# Substitutions in a minibinder against RNA 2',3'-cyclic phosphodiesterase

The target is RNA 2',3'-cyclic phosphodiesterase from Coriobacteriia.

Target sequence: MRTFIALDLPPDFADDAAALARRLSASMEGRFLPRDTYHLTLAFLGDVGETQLAAGTDALEAACTGASPVPLRSDGLGKFGRASDATLWLGIAPAPELEQLAARLRDELRDRDVPFDAKPFKAHLTLARRARIPHVGLPHLAFPQDDQAVAVTLYKSTLDRSGAIYKPLRTVRLGTGHAEGEDA

Starting binder sequence: SELEEEVEIRLNALSDMEIDDLTDEYIVLLSENGGNAGNASPEAMAAFEAEMAAIRAKFARLKEEVRALLRQ

A model of the two together, with the target as the first chain:
């Protein structure tokens, strides 16, 4: 069972990112991803069995205990690959809450012997694959307004005729202000 | 045939998924080097392109094998 753990986008941020993607898609060819697939991967677990899935779910719950909402600020566009065949992504600015959550999640996975891609975390939102970026400039772009992510989900990834389908297996909410008031 | 077309659609989707996974792996690696993915070293880009070409060659061979099996 192919699985990953991701930070879910708040609806307004996802809508803004989809609007950005629609604007970009008018100026270039590419496989622009559906809005309902938008996410920020925190850990890719790969193909896991039922025991590893249960342990991964426990790791998710442990990592999110006491964790704060994660600020989301766009950090411009990036590409990977040649301009004629690129992956186009929206950068997410570093935030201590995001880095701490990702690090804690990876520690909890490691402690439970759950496999995951251990490469350092870089927050990004993939908008398009196989994009042909024009040599002339891009149109005026409106980037997503700053927001907060409040949920982390373990997803099952399956393949359909229309592409990848992500099914939520477990969603954990991040703090909603309770932890912020306790230290004051 | 409809069956041949359906199998090719699924093989193309599997190929795209493997390339997408590979791309995401390289985005993470390039972030370690303190930059945007567009600033990757020539060595990292060459490695990525070689791995991507290998995935494409694997699926090209699979498509030919399936075509041969389905048309026997």

All structures and outcomes described here come from computation, and none has been measured in the laboratory.

## The middle of the first helix and the neighbouring helix

The first mutant changes D to N at position 21 and Y to H at position 26, both in the binder's first helix. The starting design, which is the current lead, cannot be placed reliably on the target, so neither original residue has assignable contacts. By the model, the mutant is less likely to bind. Its placement is also uncertain, and the effect of removing a charge cannot be separated from that of shrinking an aromatic ring.

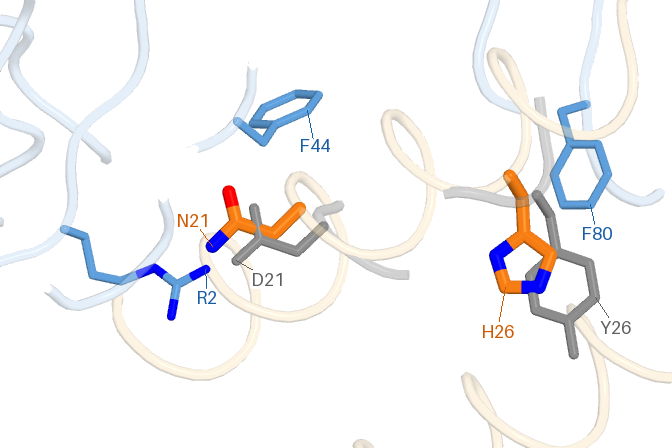
D to N at position 21 and Y to H at position 26, with old side chains in gray, new ones in orange, and target R2, F44 and F80 in blue. These views use one predicted model apiece and draw its polar contacts as dashes; only those that persist from model to model count as bonds in the text.

In the second helix, M to R at position 45 replaces a methionine with no established partner. The predicted likelihood of binding stays about the same, and the substitution is not kept. Exchanging a hydrophobic side chain for a positive one leaves the binder's orientation unresolved.

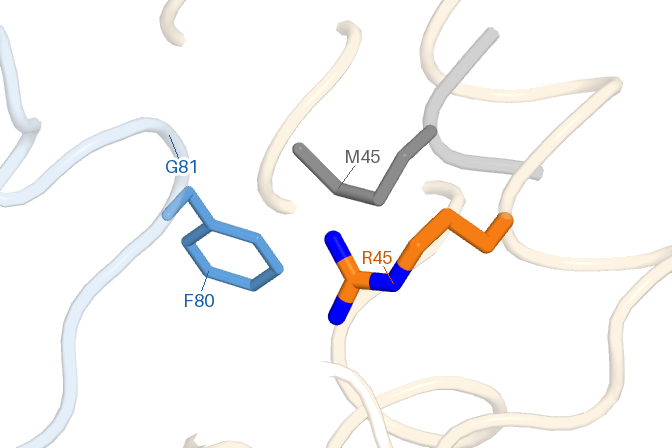
M to R at position 45, shown with target F80 and G81.

The next mutant combines D to T at position 16 with Y to I at position 26, first-helix sites whose contacts are likewise undefined. The model finds it less likely to bind, and no dependable arrangement emerges. Both new residues branch at the β-carbon, which generally disfavors a helix, although the share of each is unknown.

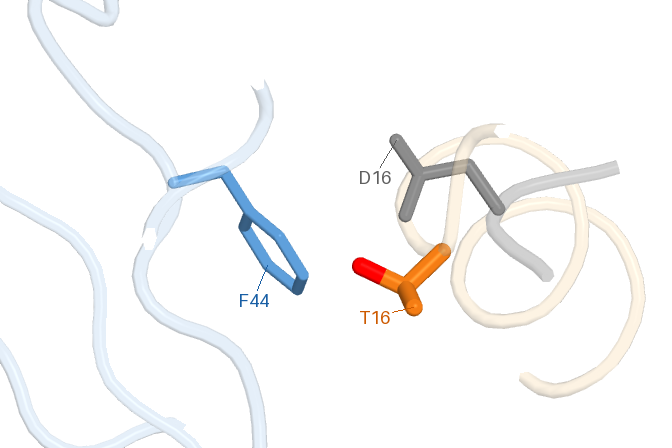
D to T at position 16, with target F44 and the old binder overlaid on the new pose.

Y to I at position 26 is then made alone, on the same unplaced starting design. This mutant is also computed to be less likely to bind. It offers no trustworthy contacts to explain the loss, but it shows that isoleucine is a poorer choice than tyrosine even with binder D16 intact.

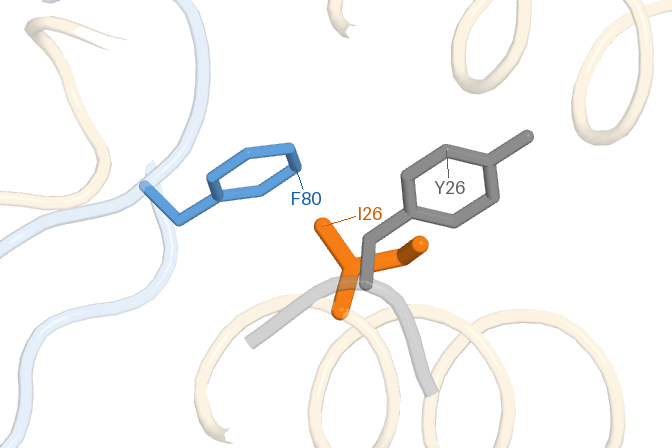
Y to I at position 26, shown with target F80.

D to A at position 21 removes a carboxylate that has no identified partner. Binding becomes less likely in the model, and the complex remains ill defined. Both mutants that neutralize this position fall behind, which may reflect a use for its charge.

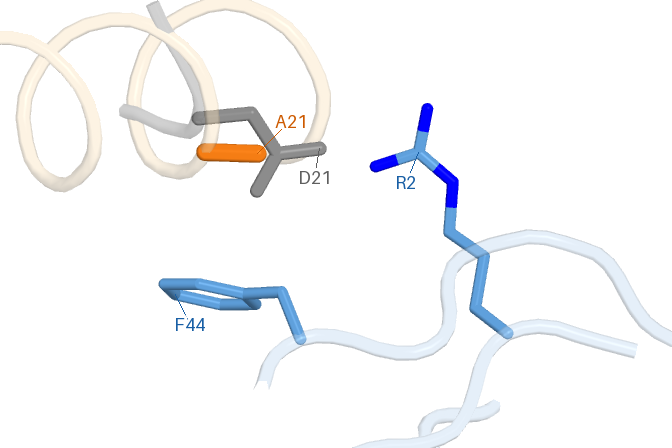
D to A at position 21, shown with target R2 and F44.

One helical turn earlier, M to E at position 17 puts an acid in place of a methionine whose contacts cannot be assigned. The result is a design less likely to bind, by the model. With neither version convincingly docked, the structures supply no reason.

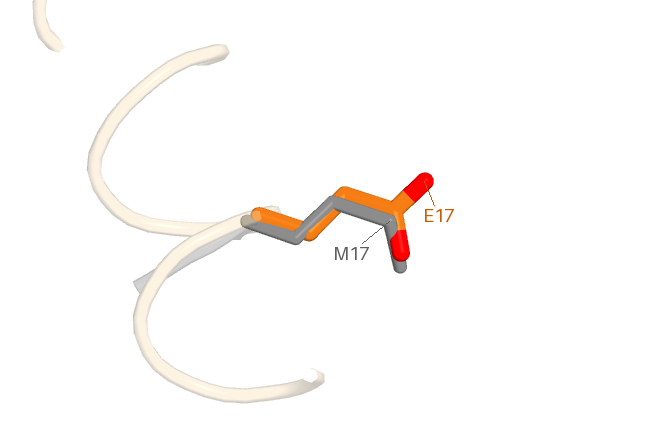
M to E at position 17, with the old binder overlaid on the new pose and no target residue near enough to draw.

D to A at position 24 trims another first-helix aspartate of undetermined role. The model rates this mutant as less likely to bind and again leaves its position in doubt. Since alanine usually favors a helix, the loss of the polar group is a more plausible cause than damage to the fold.

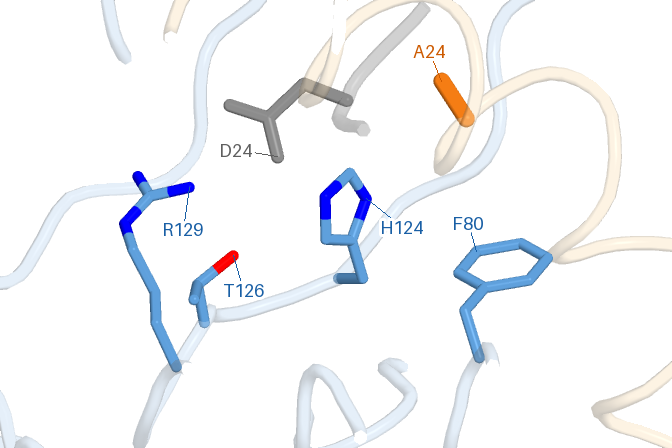
D to A at position 24, shown with target F80, H124, T126 and R129.

D to L at position 20 exchanges an aspartate, also without a known partner, for a hydrophobic residue of similar shape. By the model, binding is less likely than for the current lead. No credible interface forms, so a need for charge here can only be conjectured from this mutant.

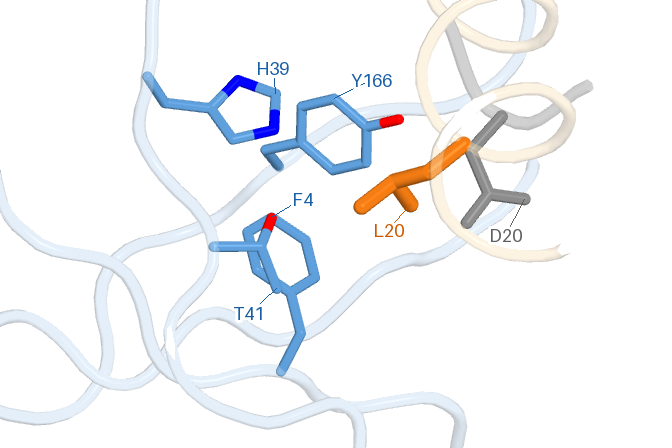
D to L at position 20, with target F4, H39, T41 and Y166 and the old binder overlaid on the new pose.

## The margins of the interface

E to D at position 49 shortens a second-helix acid, which has no defined contacts, by one methylene group. The mutant is far more likely to bind, by the model, and becomes the current lead. The binder now takes a definite position, in which its D49 forms a salt bridge with target R82. Because the charge is unchanged, the gain probably involves geometry, perhaps a shorter, less flexible side chain presenting its carboxylate more suitably.

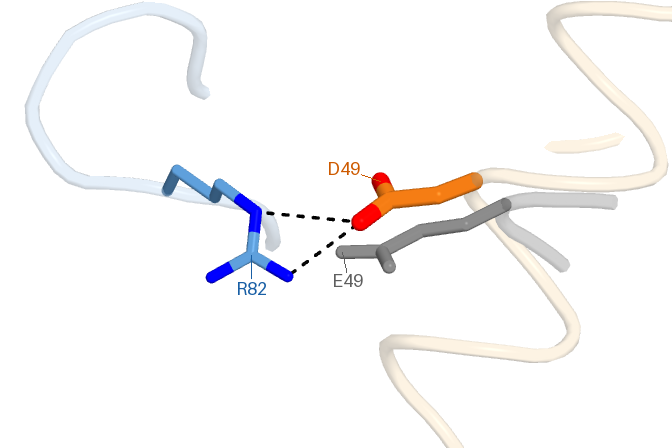
E to D at position 49, shown with target R82.

On this background, S to D at position 15 alters a first-helix serine that makes no persistent contact with the target. The model judges the design far more likely to bind, so the current lead now carries both D15 and D49. The new aspartate has no lasting partner either, but the binder shifts. Its D16 comes to lie against target R129 and forms a salt bridge with it, while its L22 meets target F80. In exchange, binder E6 loses a salt bridge to target R161, binder L14 leaves target L159, and binder D20 no longer rests closely against R129. The benefit appears indirect, possibly because added negative charge favors a different seating on this arginine-rich surface.

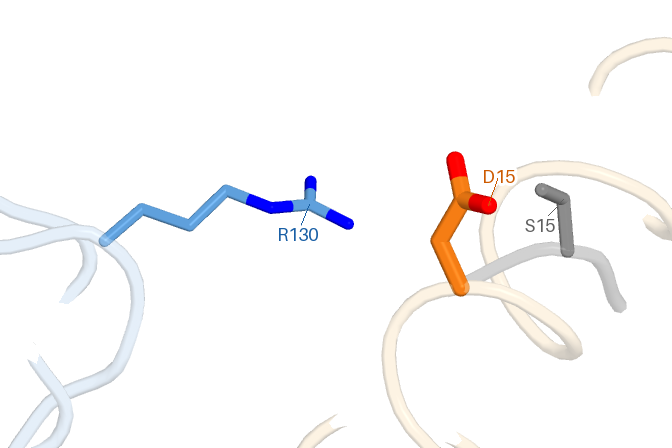
S to D at position 15, shown with target R130.

## The C-terminal end of the first helix

I to L at position 27 and S to Q at position 31 are introduced together. In the current lead, I27 nestles among target W89, K122 and H124, and S31 touches K122. This pair leaves the binder far less likely to bind, by the model. L27 and Q31 keep the same partners, so the contacts do not explain the drop. Altered branching at 27 or extra bulk at 31 could spoil the fit, but neither is tested alone.

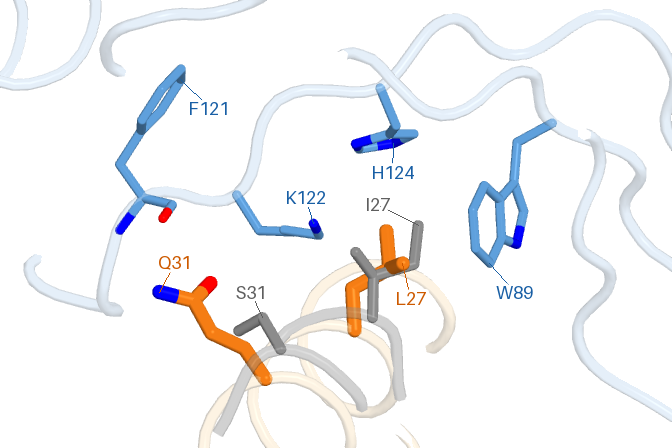
I to L at position 27 and S to Q at position 31, shown with target W89, F121, K122 and H124.

S to P at position 31 changes only the serine that lies against target K122. Binding is predicted to be far less likely. The proline makes no consistent contact, and binder N33 meets K122 instead. Proline lacks the backbone amide hydrogen that a helix uses, so it may distort this end of the helix as well as forfeit the serine's contact.

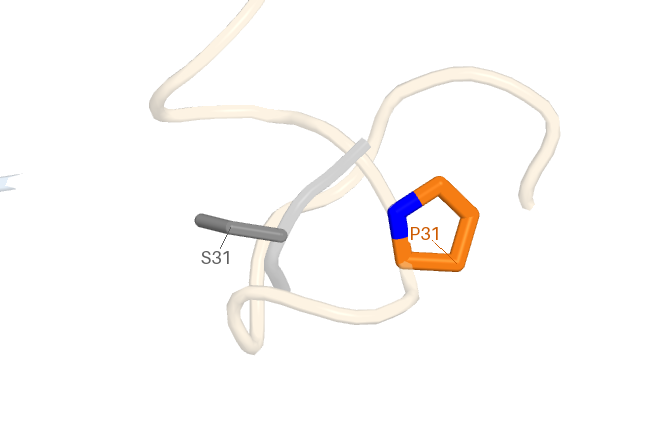
S to P at position 31, with the old binder overlaid on the new pose and no target residue within drawing range.

## Along the target-facing side of the first helix

D to Q at position 20 replaces an aspartate that forms a salt bridge with target R129. According to the model, the mutant is far less likely to bind, and it no longer adopts a reliable position. Glutamine can form hydrogen bonds but is longer and uncharged, which suggests that the ion pair helps to anchor the binder. The earlier result with leucine agrees with this reading.

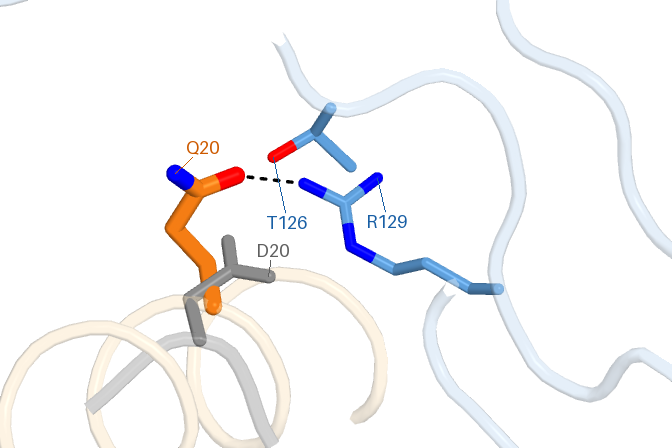
D to Q at position 20, shown with target T126 and R129.

A to L at position 13 enlarges a side chain that sits against target L159. The model makes this design less likely to bind. Leucine touches the same residue and finds no additional partner. Alanine probably already fills the available space, leaving little room for a larger hydrophobic group.

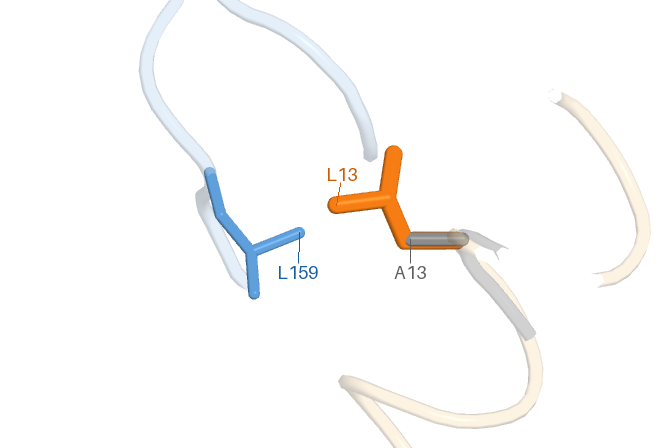
A to L at position 13, shown with target L159.

Another mutant joins D to A at position 15 with Y to P at position 26. Binder D15 has no regular partner, whereas Y26 leans on target F80. The combination is far less likely to bind, by the model, and its placement becomes uncertain. Proline removes an aromatic contact and may kink the helix, while alanine removes the aspartate that accompanied the earlier shift. Either or both could be responsible.

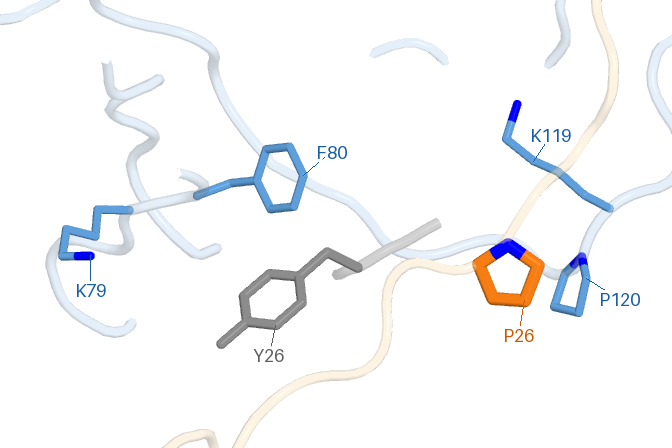
Y to P at position 26, with target K79, F80, K119 and P120 and the mutant overlaid on the earlier design's pose.

M to Q at position 17 is paired with E to K at position 51. M17 only grazes target R2, and E51, in the second helix, has no sustained contact. The mutant is more likely to bind, by the model, and both substitutions pass into the current lead. Q17 now rests against R2 and binder I9 gains contact with target L159, while K51 remains without a steady partner. A neutral polar amide may suit the arginine better than methionine does, but the charge reversal at 51 could also contribute, so neither earns the credit alone.

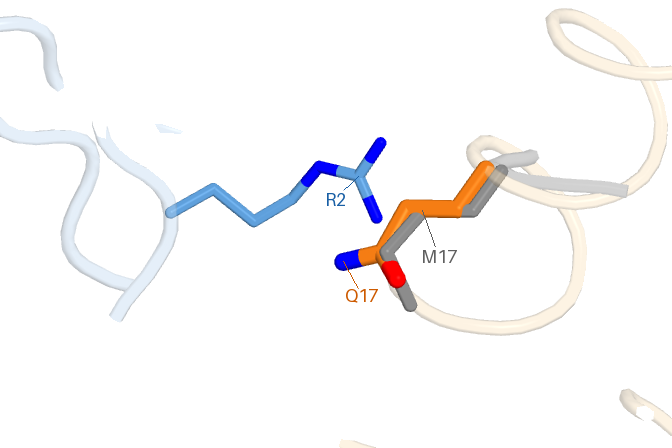
M to Q at position 17, shown with target R2.

I to M at position 27 replaces the isoleucine lodged among target W89, K122 and H124. The model finds binding less likely, and the current lead stands. Methionine keeps those neighbours, reaches target F121 and makes a backbone-to-backbone hydrogen bond with K122, and binder S31 also meets F121. However, binder D24 loses its contact with target K119 and its hydrogen bond to H124, binder I9 parts from target D160, and binder K51 approaches the similarly charged K119. These costs seem to outweigh the local gains. Together with the leucine-containing mutant, this suggests that isoleucine's compact shape suits the site.

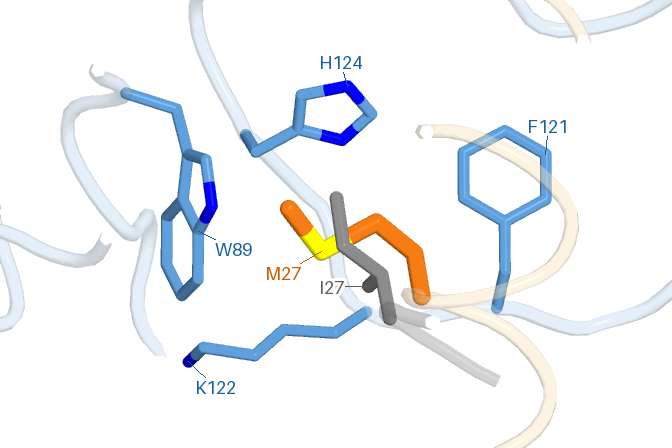
I to M at position 27, shown with target W89, F121, K122 and H124.

## The interface as a whole

The best design carries S to D at position 15, M to Q at position 17, E to D at position 49 and E to K at position 51. By the model, it is far more likely to bind than the starting design, and its interface is predicted with confidence.

Final binder sequence: SELEEEVEIRLNALDDQEIDDLTDEYIVLLSENGGNAGNASPEAMAAFDAKMAAIRAKFARLKEEVRALLRQ

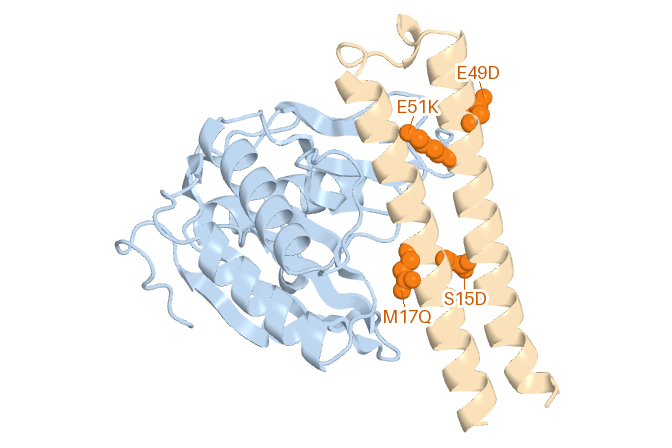
The whole final complex, with the target in pale blue, the binder in pale orange and the side chains that differ from the start as orange spheres.

The predictions favor a binder whose first helix carries most of the interface and presents acids to the target's arginines. Binder D16 pairs with target R31 and R129, D20 with target R129, and E5 with target R161. Of these, D20 has the most direct support. Aspartate is also favored at binder positions 15 and 49, although neither is among the final contacts, despite the earlier bridge from D49 to target R82.

The target's aromatic residues are best met by largely hydrophobic side chains. Binder L22, T23, Y26 and the second helix's M52 gather around target F80, with T23 also hydrogen bonding to target T87, while binder I27 and L30 cover target W89. Several of these positions are untested, but the mutants support tyrosine at 26 and isoleucine at 27. The predictions also favor small residues at 13 and 31, an aspartate at 24 that can hydrogen bond to target H124, and, more tentatively, glutamine at 17 beside target R2.

The predictions disfavor neutralizing the acids in the middle of the first helix, placing proline in that helix, and enlarging or reshaping side chains that already fit. A new local contact can coincide with losses further along the helix, so each substitution is best judged across the whole interface.